# Side-chain swaps in a minibinder against a Sel1 repeat protein

The target is a Sel1 repeat protein from Sulfuritalea hydrogenivorans, possibly just one domain of it. Its site spans several helices and loops, mixing hydrophobic patches with glutamines and positively charged side chains. An 80-residue minibinder lies across it using two helices.

Target sequence: MPRDDAQAVSLFRAAAEQGFAQAQSNLGFMLAEGRAVKRDYAAAKLLYEKAIEQGLPQAMMHLAVLYEKGRGVAQDDAQALTWYRRAAEAGYRPASQRLFAVYTNGQLGEQIDPVRAKLWADRVQ

Starting binder: SKMTVKIIAAILPELSEEIMLLYVLKEIAEDAGDEEKVEAIKAEIEKLEDKQYVVAKLLVEAIKANKAEEEAEGGEGEDQ

Predicted complex (target, then binder):
Amino acid sequence: MPRDDAQAVSLFRAAAEQGFAQAQSNLGFMLAEGRAVKRDYAAAKLLYEKAIEQGLPQAMMHLAVLYEKGRGVAQDDAQALTWYRRAAEAGYRPASQRLFAVYTNGQLGEQIDPVRAKLWADRVQ
Amino acid sequence: SKMTVKIIAAILPELSEEIMLLYVLKEIAEDAGDEEKVEAIKAEIEKLEDKQYVVAKLLVEAIKANKAEEEAEGGEGEDQ
């Protein structure tokens, strides 16, 4: 019943080596969080980029978070926004939820914009 | 089989999207200072991450079984 994070890393690594984009993204997340592995933002970024090449929106959002928080890259709101938008435009609800918050609260260098916030909120459903 | 791998692999993205949505909602609740909601969301993430682990295990097992099947059939070597 309890999850074994070390085994989870091994499982995602095996599947990532077979080219599964979701496993590449999940392994990247475990590396970025340092879950049962030494934290490694550079390795995480490379895995996200492989998954992005396959069109996986989750990896686009993970990359956005790296730029938003300056993890392994220089902090950059414009880059973060670009990747959040790409993920949301691909129909990825978590990115639409993030953009809703951005325009509701005036974050990432954007002004409060209720019209745009509502457009993103409508996509979360 | 390749079909078994495809079926299991298709589950991972959907489950992973739900987990990520919960992470976004958790951050919003943290910013609002709603500690009770934060804890409820953390519990749900744990439950779904446990399920994600099981699915990943099934995927790796299916990949191994498919490779063994291809090797047993596969004196051919020229699959498309």

All structures and binding effects here are computed, and none has been tested experimentally.

Binder helix 1 runs from the target's Phe20 and Gln22 toward Pro94 and Gln97, while helix 2 covers the target's Arg3, Leu11 and Phe12. Each mutant is compared with the parent sequence, meaning the best design so far.

## Around the target's N-terminal helix

With phenylalanine in place of the binder's Tyr53, computed binding holds steady. The ring still lies against the target's Arg3, Gln7, Ala8 and Leu11, but without its hydroxyl it loses the hydrogen bond to Gln7. That bond appears dispensable.

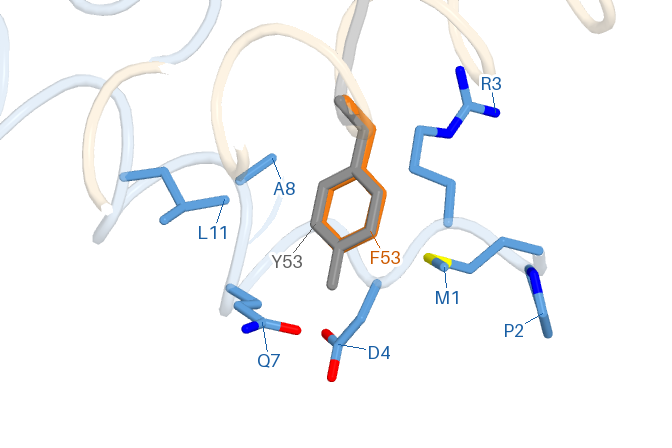
Phenylalanine in place of Tyr53 near target Arg3, Gln7, Ala8 and Leu11, with the old side chain gray, the new one orange and target residues blue. Dashes in these pictures mark polar contacts in a single prediction; only those that persist from model to model count as bonds in the text.

Glutamine in place of Glu49, together with glutamate in place of Ala56, sends computed binding sharply down. Position 49 loses its salt bridges to the target's Arg3 and Arg35. Position 56 gives up target Leu11 and puts a charge beside target Phe12. Lost charge pairing and a carboxylate on a greasy surface could each be costly.

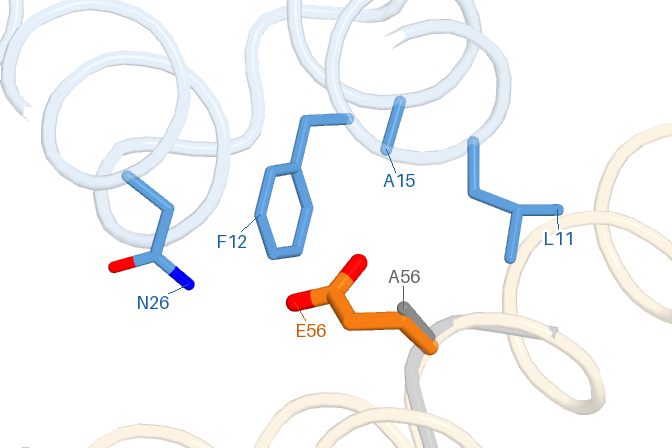
Glutamate in place of Ala56, with target Leu11, Phe12, Ala15 and Asn26.

Computed binding goes down with phenylalanine in place of the binder's Leu12. Leucine touches the target's Gln22, and the ring also reaches target Phe12, Ala23 and Asn26. However, binder Ala56 loses target Leu11, so the added bulk may disturb how the neighboring helix sits.

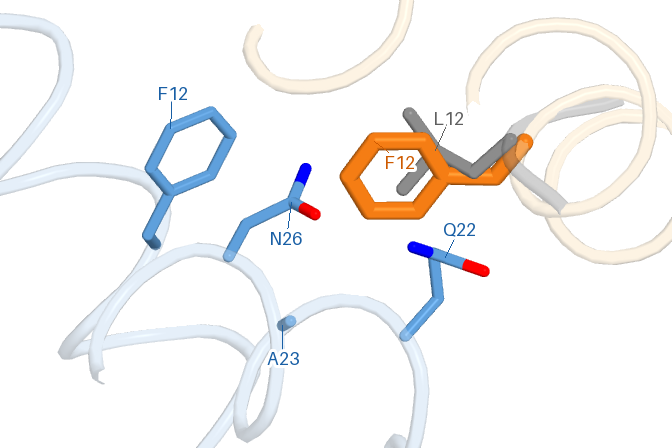
Phenylalanine in place of Leu12, with target Phe12, Gln22, Ala23 and Asn26.

Combining aspartate in place of Glu27 with phenylalanine in place of Ala56 leaves computed binding about level. The shorter acid loses the salt bridge to target Lys69. The ring leaves target Leu11 and spreads across Phe12, Ala15, Gln22, Ala23 and Asn26. The effects may cancel, or both may be small.

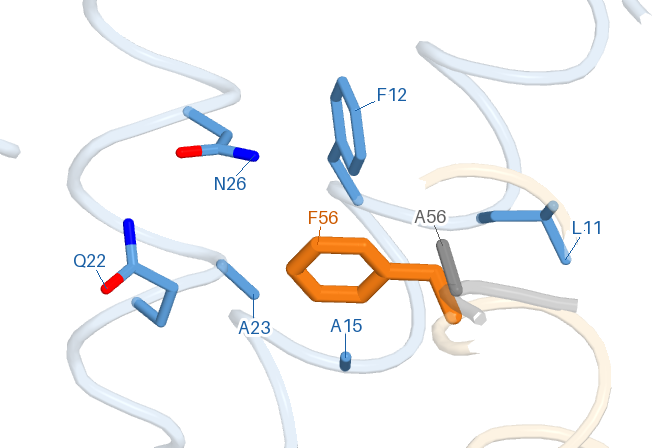
Phenylalanine in place of Ala56, with target Leu11, Phe12, Ala15, Gln22, Ala23 and Asn26.

The next mutant has tryptophan in place of Lys57 and threonine in place of Val60, and computed binding goes down. Both positions still meet the target's Leu11, and tryptophan adds target Met1, but binder Tyr53 loses Leu11. Threonine's hydroxyl may suit this hydrophobic patch poorly, or the large indole may shift the fit.

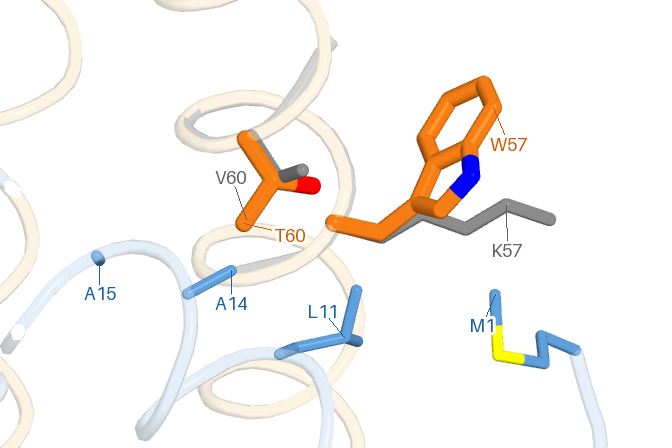
Tryptophan in place of Lys57 and threonine in place of Val60, with target Met1, Leu11, Ala14 and Ala15.

## Along binder helix 1

Valine in place of Ala9 plus phenylalanine in place of Leu25 takes computed binding down. They keep their respective target partners, Phe20 and Gln97. Elsewhere, binder Ser16 loses its backbone hydrogen bond with target Gln58, and binder Ile28 loses Gln97. The larger side chains may nudge the helix without finding new surface to cover.

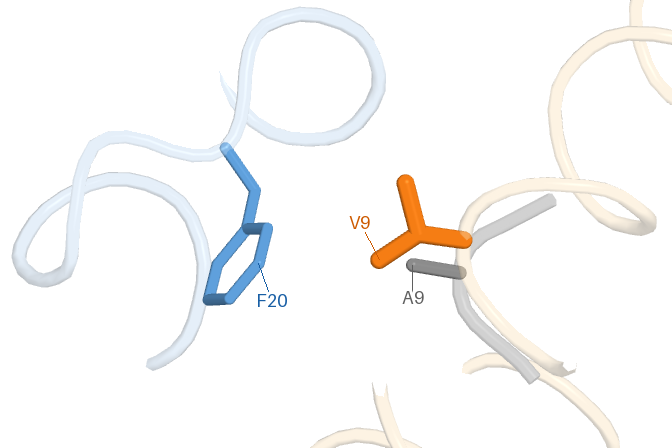
Valine in place of Ala9, beside target Phe20.

Computed binding hardly moves with serine in place of Ile28. Isoleucine rests against the target's Gln97, whereas serine only grazes target Ala101. Hydrophobic bulk at this end of the helix seems to contribute little.

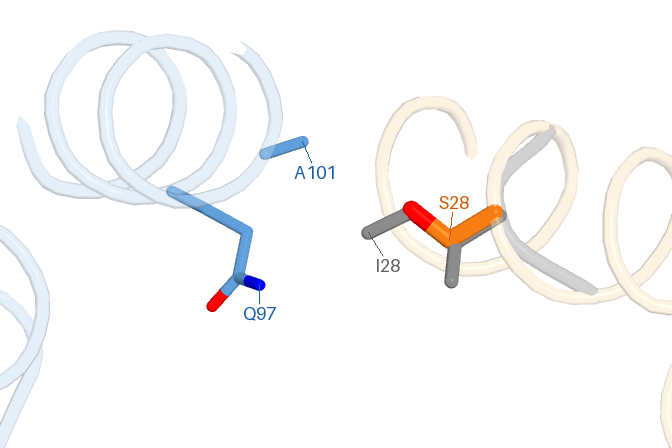
Serine in place of Ile28, with target Gln97 and Ala101.

Asparagine in place of Ser16, paired with methionine in place of Leu25, also leaves computed binding essentially unchanged. Serine's hydrogen bonds with the target's Gln22 and Gln58 give way to asparagine's with Asn26 and Gln58. Methionine keeps leucine's contact with target Gln97. Both look like even exchanges.

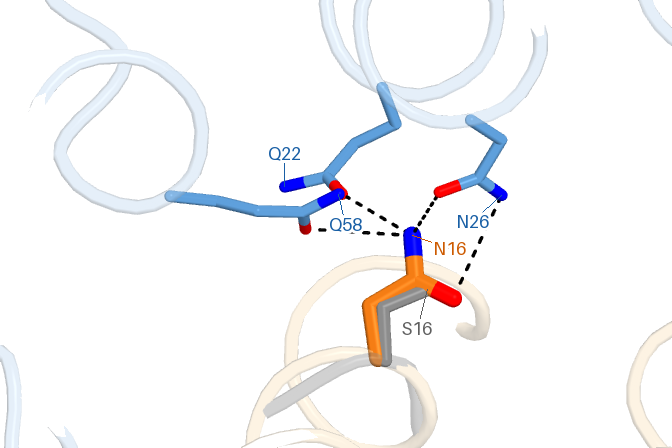
Asparagine in place of Ser16, with target Gln22, Asn26 and Gln58.

With alanine in place of Leu12 and threonine in place of Val24, computed binding goes a long way down. Alanine still touches the target's Gln22, but has much less surface to bury. Valine sits against target Pro94 and Gln97, while the similarly sized, more polar threonine only brushes them and Met61. Weaker hydrophobic packing at either position could be responsible.

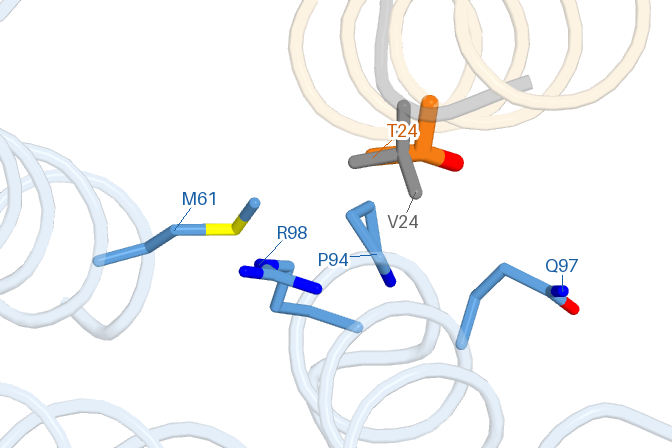
Threonine in place of Val24, with target Met61, Pro94, Gln97 and Arg98.

## Near the target's Phe12 and Ala15

Alanine in place of Leu59 brings computed binding down, even though this binder leucine only skims the target's Ala15. That slight contact disappears, and binder Ala9, Ser16 and Ala56 lose interactions with target Phe20, Gln58 and Leu11, respectively. Losses on both helices suggest that Leu59 helps hold them in position.

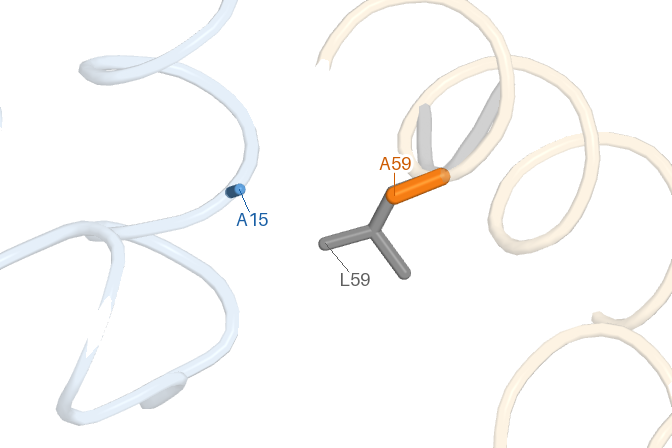
Alanine in place of Leu59, beside target Ala15.

Computed binding also goes down with histidine in place of Leu12 and valine in place of Ile28. Histidine keeps the target's Gln22 and adds a hydrogen bond to Asn26, while valine has no lasting target contact. Since serine is tolerated at 28, histidine is the likelier cause, though it is not tested alone.

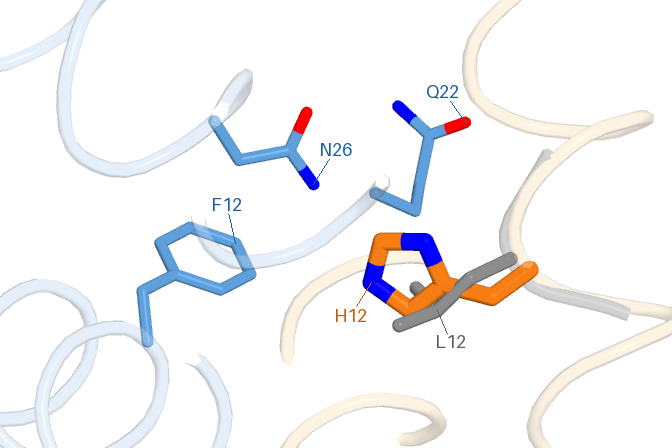
Histidine in place of Leu12, with target Phe12, Gln22 and Asn26.

Leucine in place of Ala56 makes no real difference to computed binding. It meets the same target residues, Leu11 and Phe12, while binder Ser16 trades its hydrogen bond with target Gln58 for one with Asn26. There seems to be room for a larger nonpolar group here, but little reward.

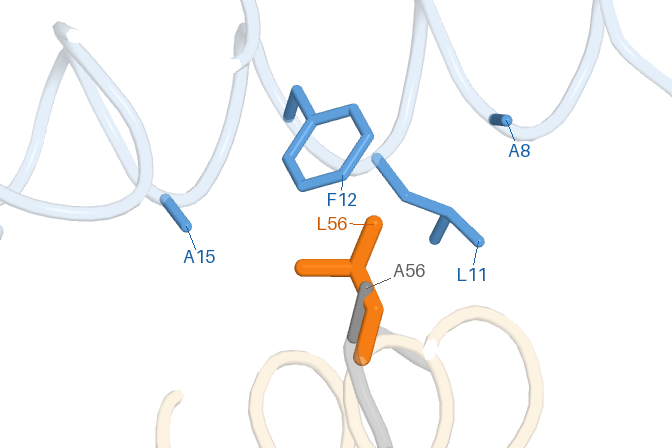
Leucine in place of Ala56, with target Ala8, Leu11, Phe12 and Ala15.

## The flanks of the interface

With valine in place of Tyr53, computed binding goes up. Tyrosine extends from the target's Arg3 to Leu11, whereas valine touches only Gln7 and Ala8. Binder Asp50 loses its salt bridge to target Arg3, and Ser16 gains a hydrogen bond to target Asn26. The contacts do not readily explain the gain, but since phenylalanine is neutral, a smaller side chain may let the helix settle better. This mutant becomes the parent sequence.

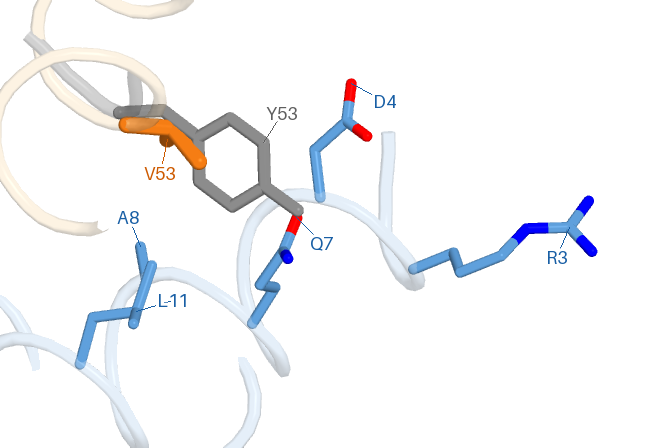
Valine in place of Tyr53, with target Arg3, Asp4, Gln7, Ala8 and Leu11.

Glutamate in place of Pro13, along with glutamine in place of Ile28, moves computed binding up. Glutamate keeps the target's Gln22, adds Leu56 and restores a backbone NH that proline lacks, which may steady the helix. Glutamine hydrogen-bonds to the side chain and backbone of target Gln97, as isoleucine's side chain cannot, and reaches Ala101. Binder Glu46 also gains a hydrogen bond to the backbone of target Met1. Neither swap is isolated, and both join Val53 in the parent sequence.

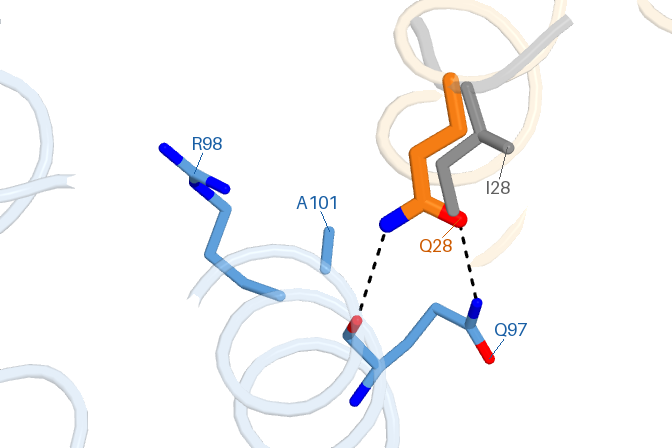
Glutamine in place of Ile28, with target Gln97, Arg98 and Ala101.

## Around the target's Arg93, Arg3 and Gln22

Lysine in place of Glu17 leaves computed binding about where it is. The position stays against the target's Tyr92 and Pro94 but loses its salt bridge and hydrogen bond to Arg93, and binder Glu18 loses its own bridge to that arginine. These charge pairs may be worth little because water competes for them.

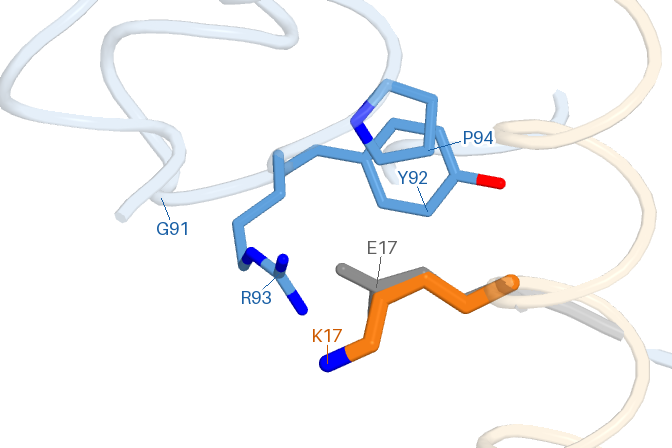
Lysine in place of Glu17, with target Gly91, Tyr92, Arg93 and Pro94.

Computed binding is again level with alanine in place of Glu13 and methionine in place of Glu17. Alanine retains the target's Gln22 but not Leu56. Methionine lies along target Tyr92, Arg93 and Pro94 without glutamate's polar bonds. Neither acid appears essential, although opposing effects could be hidden.

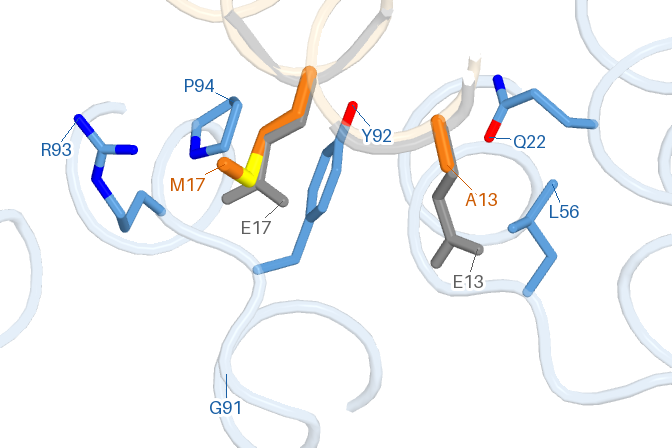
Alanine in place of Glu13 and methionine in place of Glu17, with target Gln22, Leu56, Tyr92, Arg93 and Pro94.

Another mutant carries asparagine in place of Asp50 and lysine in place of Leu58, with no appreciable change in computed binding. Aspartate simply touches the target's Arg3, while asparagine adds hydrogen bonds to the backbone of Met1 and Arg3. Position 58 stays clear of the target either way. Bonds to a potentially mobile chain end may offer little.

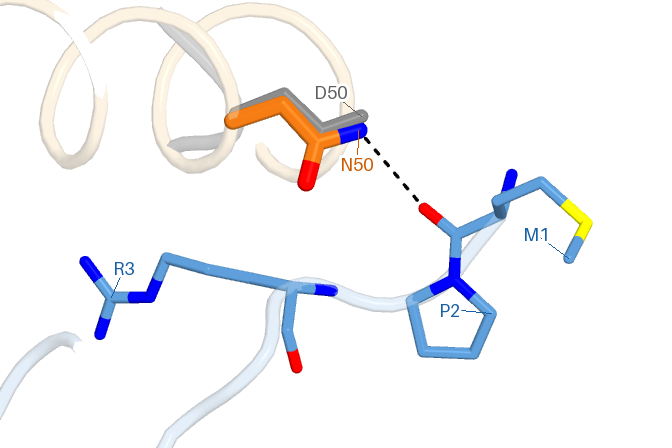
Asparagine in place of Asp50, with target Met1, Pro2 and Arg3.

Tyrosine in place of Glu13 and phenylalanine in place of Ala56 together push computed binding down. Tyrosine keeps the target's Leu56 but loses Gln22. Phenylalanine again leaves target Leu11 and reaches toward Asn26, and binder Ser16 loses its hydrogen bond to that asparagine. The same phenylalanine is tolerated in an earlier mutant, so tyrosine or the combination may be the problem.

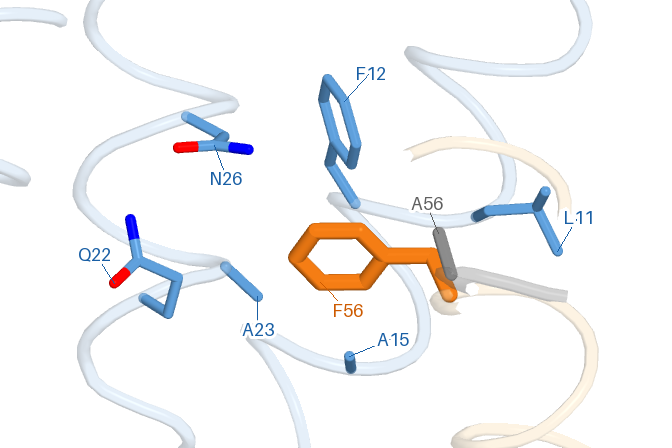
Phenylalanine in place of Ala56, with target Leu11, Phe12, Ala15, Gln22, Ala23 and Asn26.

With tyrosine in place of Leu21, computed binding stays much the same. The ring keeps the target's Pro94 and Gln97 and exchanges Arg93 for Val124, while binder Glu17 and Glu18 lose their salt bridges to Arg93. Once more, those bridges seem expendable.

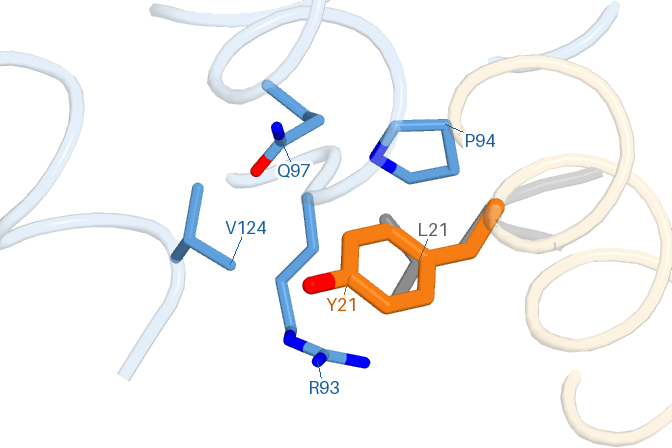
Tyrosine in place of Leu21, with target Arg93, Pro94, Gln97 and Val124.

## The interface as a whole

The best design carries Glu13, Gln28 and Val53. Its computed binding is far above the starting binder's, and its interface is confidently predicted.

Final binder: SKMTVKIIAAILEELSEEIMLLYVLKEQAEDAGDEEKVEAIKAEIEKLEDKQVVVAKLLVEAIKANKAEEEAEGGEGEDQ

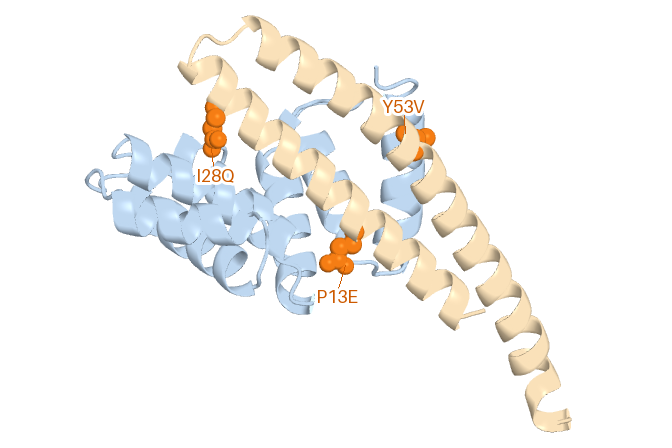
The final complex, with the target pale blue, the binder pale orange and the side chains that differ from the start as orange spheres.

The predictions favor a closely fitted hydrophobic center. On the binder, that means leucine at 12 near target Gln22, and leucine at 59, apparently as internal support. Val24 near target Gln97, Val60 on target Leu11 and Glu49 opposite target Arg35 also look worth keeping, though each is changed only in a double mutant. Binder Met20 and Tyr23 meet the target's Pro94 and Phe29 regions, respectively, but are never varied.

On the flanks, the predictions favor compact valine over an aromatic ring at binder position 53. They also favor glutamine at 28, hydrogen-bonding to target Gln97, together with a non-proline residue such as glutamate at 13. Alanine is enough at 56, and positions 17 and 21 tolerate quite different side chains.

The predictions argue against shrinking Leu59, placing a ring at 12 and, less certainly, putting polar or charged groups at 24, 56 or 60. Added contacts alone are a poor reason to choose a bulkier residue against this target.